The target is cathepsin K from a percomorph fish, possibly just one domain of the protein: MPKQKQHCSYNAAAKTAECKGFEEIPEGNELALAAALSEVGPLSVAINAKGLQFQFYGQGIYYNPECNEDKLNHAMLLVGYGETPEGKKYWIVKNSHGVLWGQQGYIWIARDRENHCGIASDASYPLM

The starting design is a minibinder of 83 residues: MSEKEKEELRKLMDRAFEKLKKEGVSFSEEEKEILFKAAVEMLELGEPEEERFVEALKKYSKDPEVQKKARKLYKMMQKVAQQ

Computed backbone of the complex, before any changes:
Amino acid sequence: MPKQKQHCSYNAAAKTAECKGFEEIPEGNELALAAALSEVGPLSVAINAKGLQFQFYGQGIYYNPECNEDKLNHAMLLVGYGETPEGKKYWIVKNSHGVLWGQQGYIWIARDRENHCGIASDASYPLM
Amino acid sequence: MSEKEKEELRKLMDRAFEKLKKEGVSFSEEEKEILFKAAVEMLELGEPEEERFVEALKKYSKDPEVQKKARKLYKMMQKVAQQ
């Protein structure tokens, strides 16, 4: 049975890839999120970004013990992932606040910490 | 900002003030109040960052030393917020 939501037509007159619809990442599945990122590149994601901890983020791996996956309120662009020499995993996410916020406009969000702030809860990409 | 949000901001700033005091940087009670007002204004305008904090502060103080300490405070607030 098909698992895709929709399909779109290729536009040969422009430098656009054929849009075959959208594929949603299994909710909360961070392994699937990393696989999708590796396969298709940057993904649209949303997180629970409530509170001063997000607002004052400056550097390092963001971990907010008070966030959860229930109220996704801030959309961002997932562009990569990494791991420190000490084994701490993170997602590399581009925020919409310009280059002076965070790490030149990016935030490193804790990865494989039980779907932190809902990072894997509402991710999608167009099928190409 | 709601009163609850302002109280959370005061708690964050108080922790930052205490850590800076241990590093040899202190603030008078008057300085703490104008810095709080500047922080509230910055957050209400959105997109918080160090230069917006200093710009908000300038309406309350022309003292370059207070501005220098405000930059140290902003960096400490970022550090404390992640703890």

The site on the target includes L52, Q53, Q55 and F56 in helical structure, with Y57, G58, Y62, Y63, H97, L100 and W101 in loops. At the start, the target's F56 is surrounded by the binder's L9 and L12 from helix 1, M42 and L43 from helix 2, and Y74, M77 and Q78 from helix 4. The binder's P48 and E49 reach the target from a loop, and its Q82 hydrogen-bonds to the target's backbone.

All structures and outcomes here are computed, so every statement about binding is a prediction from a modeled interface and not a measurement. Each trial makes one or more swaps in the parent, the best design so far, and is compared with it.

Trial 1 is L9→Q, and predicted affinity falls. In helix 1, the binder's leucine rests against the target's L52 and F56. Glutamine reaches the same residues but brings a polar amide to a greasy surface, probably giving up favorable contact with water for little in return. The parent keeps L9.

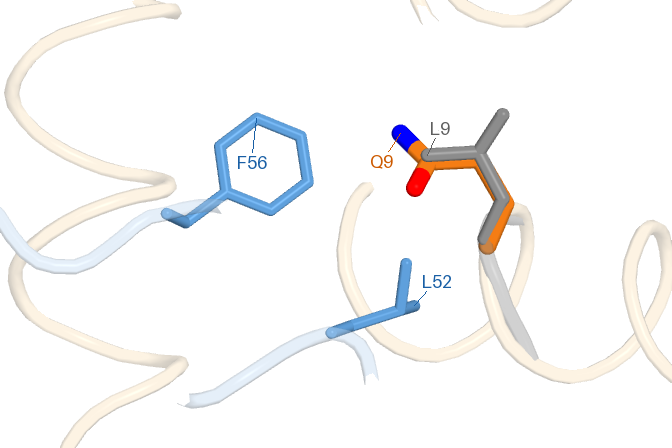
L9→Q beside the target's L52 and F56, with the old side chain in gray, the new one in orange and target residues in blue. These views use one predicted model apiece and draw its polar contacts as dashes; a bond that most other predictions lack is treated as absent in the text.

Trial 2, E8→L, leaves predicted affinity about the same. This helix 1 position only grazes the target's L52, whether it holds glutamate or leucine. A hydrophobic side chain seems to gain little with so little surface to cover, and the swap is dropped.

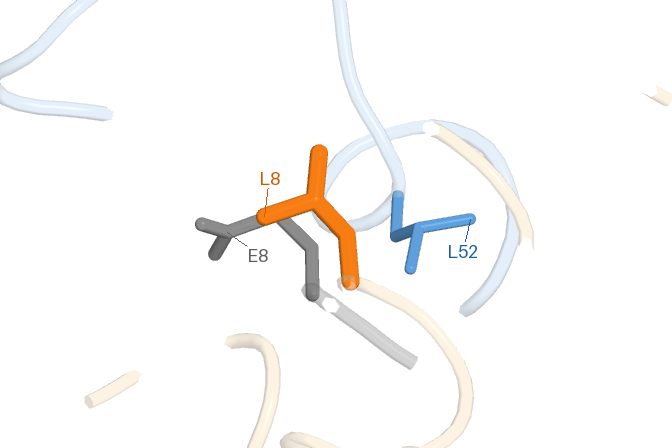
E8→L near the target's L52.

Trial 3 combines L43→F + Q78→L and is strongly disfavored by the calculation. In the parent, the binder's L43 in helix 2 and Q78 in helix 4 both touch the target's F56. The variant cannot be placed reliably on the target, so there are no new contacts to read. A bulkier ring might crowd F56, or the glutamine's amide might be missed, but neither swap can be blamed individually. Both are discarded.

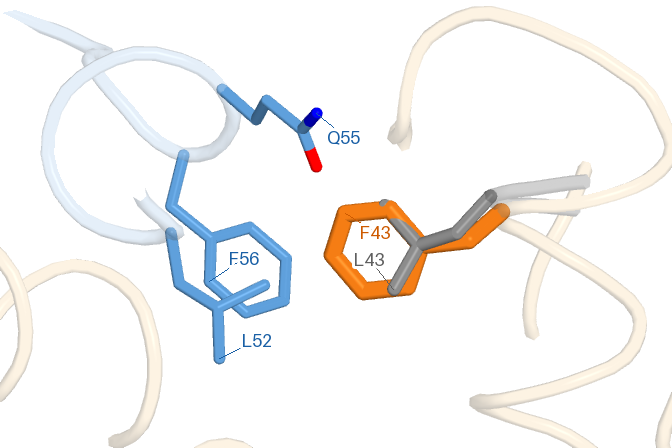
L43→F with the target's L52, Q55 and F56.

With L9→N in trial 4, predicted affinity is far lower. The leucine's fit against the target's L52 and F56 gives way to a complex too uncertain to interpret. Asparagine is polar like glutamine, but shorter and less at home in a helix, which may explain why it fares even worse. L9 stays.

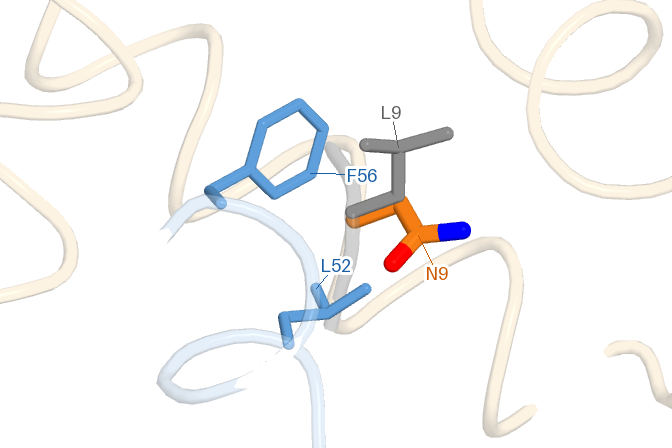
L9→N, with the variant overlaid on the parent's pose beside the target's L52 and F56.

Trial 5 tries Q82→Y, which is expected to hurt. Near the end of helix 4, the binder's glutamine hydrogen-bonds to the backbone of the target's Q53. Tyrosine loses that bond and instead lies against the target's Q53, Y57 and Y62. The added aromatic contact apparently does not repay the loss of a well-placed polar one, and Q82 is retained.

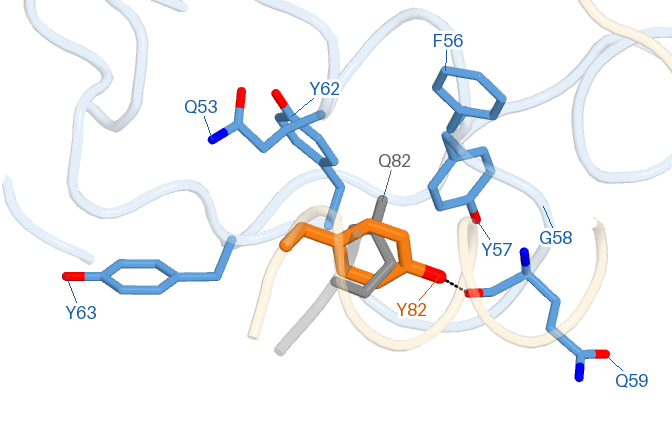
Q82→Y among target residues including Q53, Y57 and Y62.

In trial 6, E49→R makes no real difference to the prediction. Both long side chains lean from the binder's loop onto the target's L100. Since the charge reverses with little effect, the contact probably relies on their hydrocarbon stems more than their tips. The parent is unchanged.

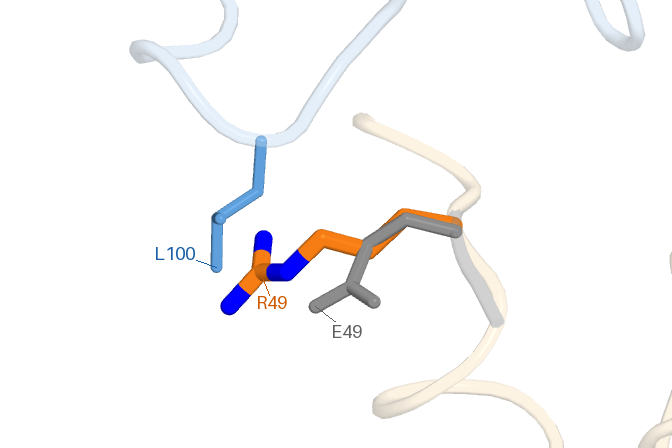
E49→R next to the target's L100.

Trial 7 makes the swap E7→K, and predicted affinity holds level. Neither residue at this helix 1 position stays in touch with the target, so the charge likely faces water. The swap is not kept.

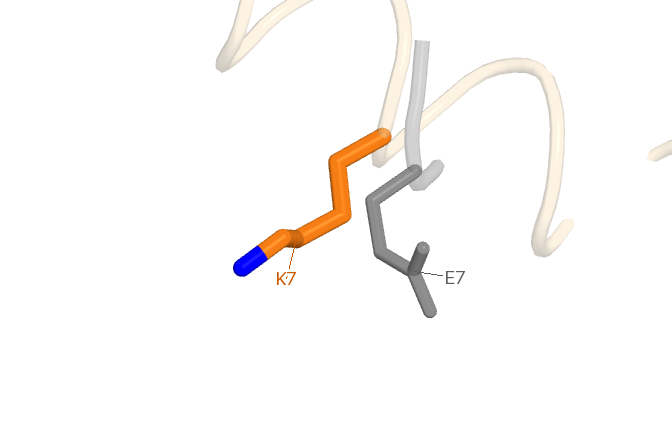
E7→K, with no target residue close enough to draw.

For trial 8, L12→N, predicted affinity is lower. The leucine in helix 1 touches both L52 and F56 of the target, while asparagine keeps only L52. Elsewhere, the binder's Q78 gains a hydrogen bond to the backbone of the target's F56, and the binder's A81 meets that residue too. These gains seem not to replace the leucine's nonpolar cover, so L12 remains.

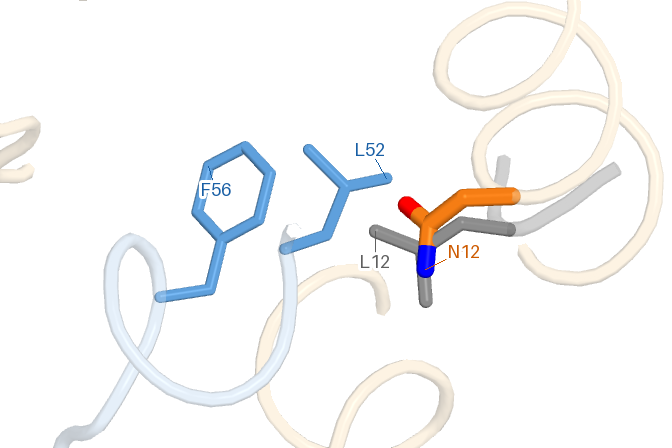
L12→N with the target's L52 and F56.

Trial 9 pairs E31→Q + Q67→L, with essentially no change in predicted affinity. The positions lie in the binder's helices 2 and 4, and neither engages the target before or after. The pair is set aside.

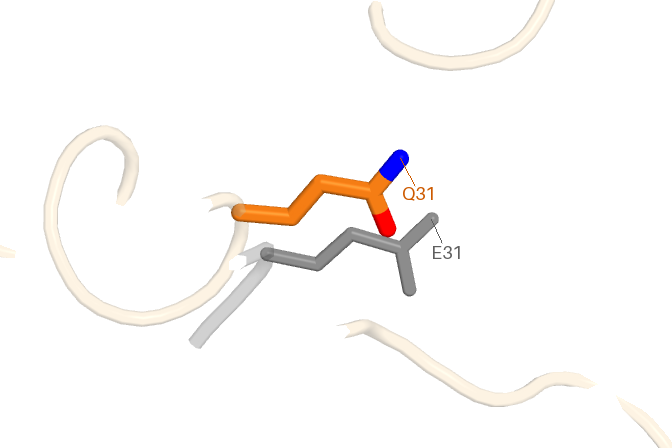
E31→Q, with no target residue within drawing range.

Trial 10 is P48→A, which the calculation treats as neutral. The loop proline touches the target's Q55. Alanine keeps that contact and adds the target's F56, while the binder's E47 gains a hydrogen bond to the target's H97. Losing proline's rigidity may offset these additions, and the parent keeps P48.

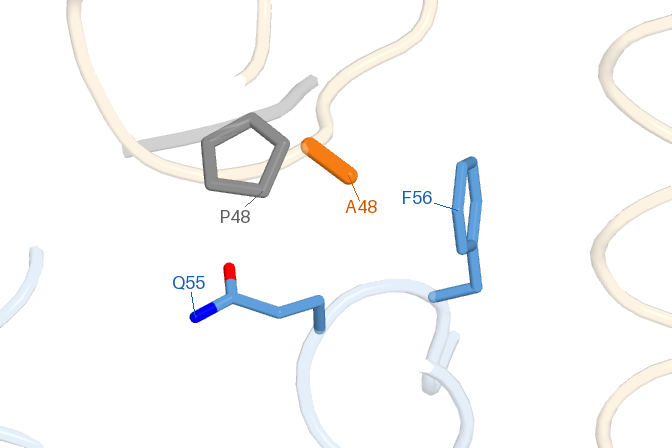
P48→A beside the target's Q55 and F56.

In trial 11, Q67→L + K79→I raises predicted affinity. Both positions are in the binder's helix 4, and neither has a lasting contact with the target in either design, so contacts do not explain the gain. An indirect effect on how the helix sits is possible. Q67→L was part of a neutral pair in trial 9, but K79→I is never tested alone, so the credit stays with the combination. This variant becomes the parent.

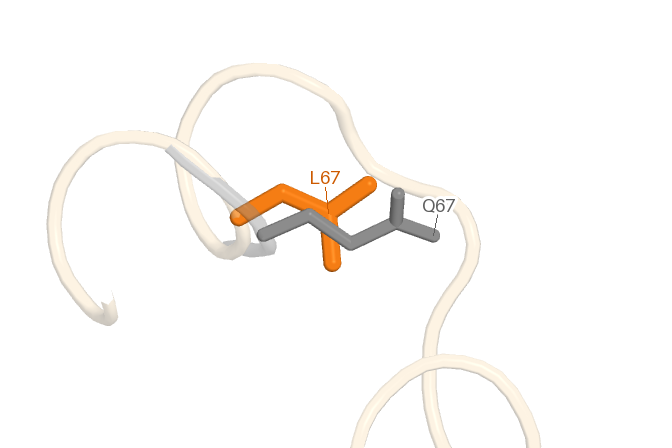
Q67→L, with no target residue near enough to show.

Trial 12 brings L9→N + Q82→K, and predicted affinity falls sharply. The swaps replace the binder's leucine against the target's L52 and F56, and the glutamine bonded to the backbone of the target's Q53. No trustworthy bound arrangement emerges. L9→N alone did similar damage in trial 4, so this says little about lysine at position 82. Neither swap is carried forward.

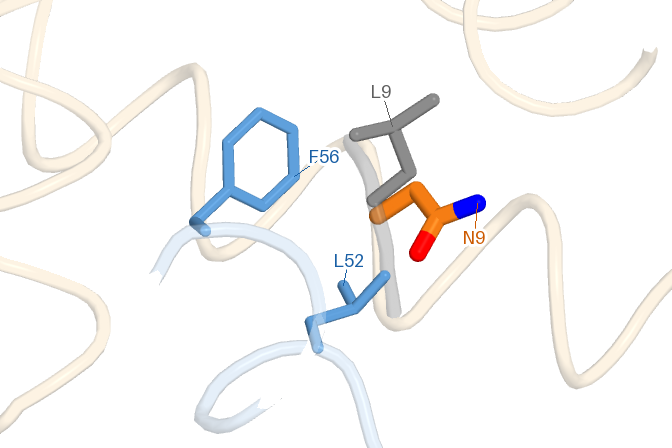
L9→N, with the variant superimposed on the parent's pose near the target's L52 and F56.

L9→F, in trial 13, is disfavored by the calculation. Phenylalanine still meets the target's L52 and F56, but the binder's L12 loses touch with that F56, and its L43 loses a contact the parent makes with the target's Q55. The larger ring probably displaces its neighbors. Taken with the glutamine and asparagine results, this suggests that position 9 needs leucine's shape as well as its hydrophobicity, and L9 is kept.

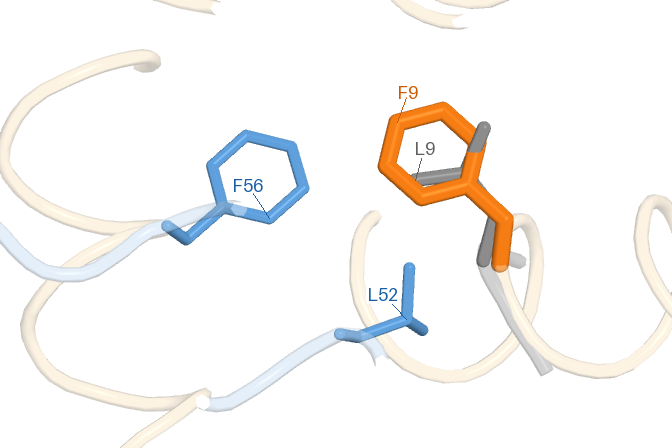
L9→F against the target's L52 and F56.

Trial 14 tests Q82→F, and predicted affinity drops. The ring sits against the target's Q53 and Y62, but it cannot make the glutamine's hydrogen bond to the Q53 backbone. Tyrosine lost the same bond with the same outcome, which strengthens the inference that the bond matters. Q82 stays.

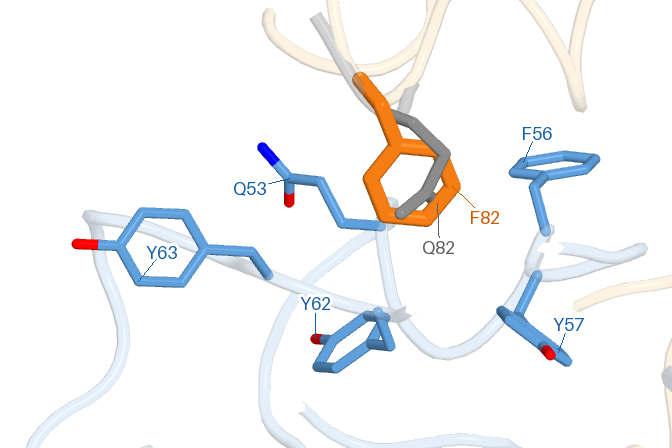
Q82→F with target residues including Q53, Y57 and Y62.

Trial 15, E47→Q + E49→L, comes out about even with the parent in predicted affinity. In the binder's loop, Q47 keeps the glutamate's contact with the target's H97 and adds a hydrogen bond to the target's Q55. L49 extends from the target's L100 to W101. The binder's P48 also gains the target's F56, while its L43 loses the target's Q55. The rearrangement brings no net benefit, and neither swap is adopted.

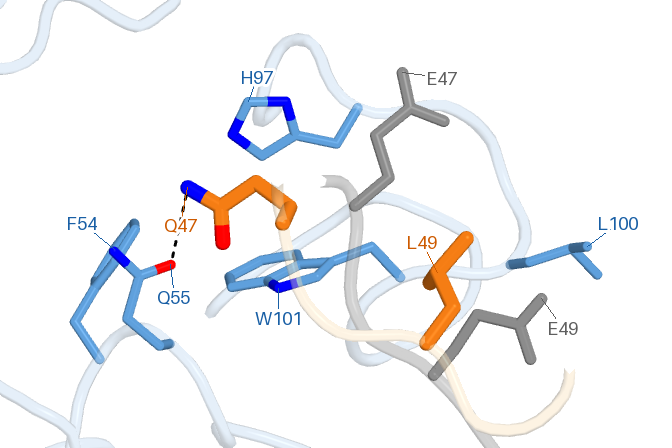
E47→Q + E49→L near the target's Q55, H97, L100 and W101.

Trial 16 is E49→N, which is expected to help. Asparagine maintains the contact with the target's L100, and the binder's E51 in helix 3 now reaches L100 as well. Removing the negative charge is unlikely to be the whole reason, since arginine made no difference and neither did the pair containing leucine. Asparagine is compact and suits tight turns, so it may let the loop settle closer. The parent now carries N49.

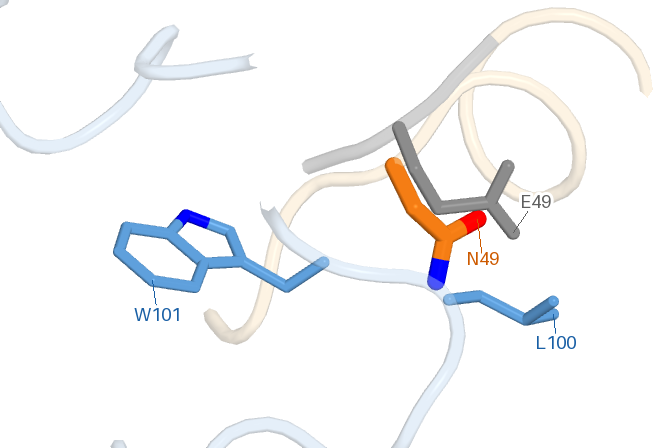
E49→N beside the target's L100 and W101.

With E47→A in trial 17, predicted affinity rises. The binder's loop touches the target's H97 with either residue, so the contacts alone do not explain the gain. Glutamine here, tried alongside E49→L, brought no benefit, which hints that small size matters more than simply losing the charge. The swap is kept.

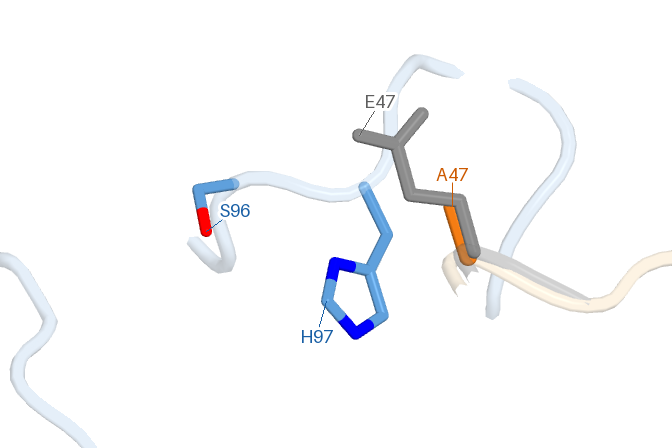
E47→A next to the target's S96 and H97.

The best design overall carries E47→A + E49→N + Q67→L + K79→I. Its predicted affinity is far higher than that of the starting design, and its interface is modeled with confidence.

Its sequence is: MSEKEKEELRKLMDRAFEKLKKEGVSFSEEEKEILFKAAVEMLELGAPNEERFVEALKKYSKDPEVLKKARKLYKMMQIVAQQ

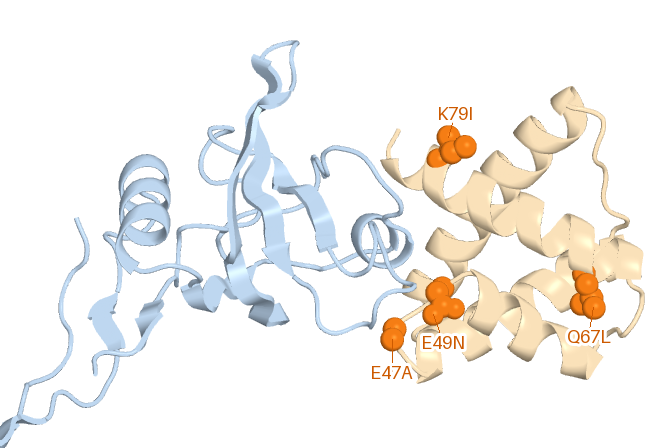
The final complex, with the target in pale blue, the binder in pale orange and the side chains that differ from the start as orange spheres.

For this target, the predictions favor a snug, largely nonpolar pocket around its F56, formed by the binder's L9, L12, M42, L43, Y74, M77 and Q78. Leucine is preferred at binder positions 9 and 12, where it also covers the target's L52. The polar replacements tried at both are disfavored, as are phenylalanine at 9 and the pair L43→F + Q78→L. M42, Y74 and M77 were never varied, so their role rests on contacts alone. At binder position 82, the calculation prefers glutamine, with its hydrogen bond to the backbone of the target's Q53, over an aromatic ring.

In the binder's loop, the predictions favor compact, uncharged side chains: alanine at 47 against the target's H97, and asparagine at 49 beside the target's L100, with proline or alanine acceptable at 48. L67 and I79 are favored as a pair, although they lie off the interface. Reversing the charge at binder position 7 or 49, or adding leucine at the rim at 8, is expected to do little, and a new contact is no reason by itself to expect tighter binding.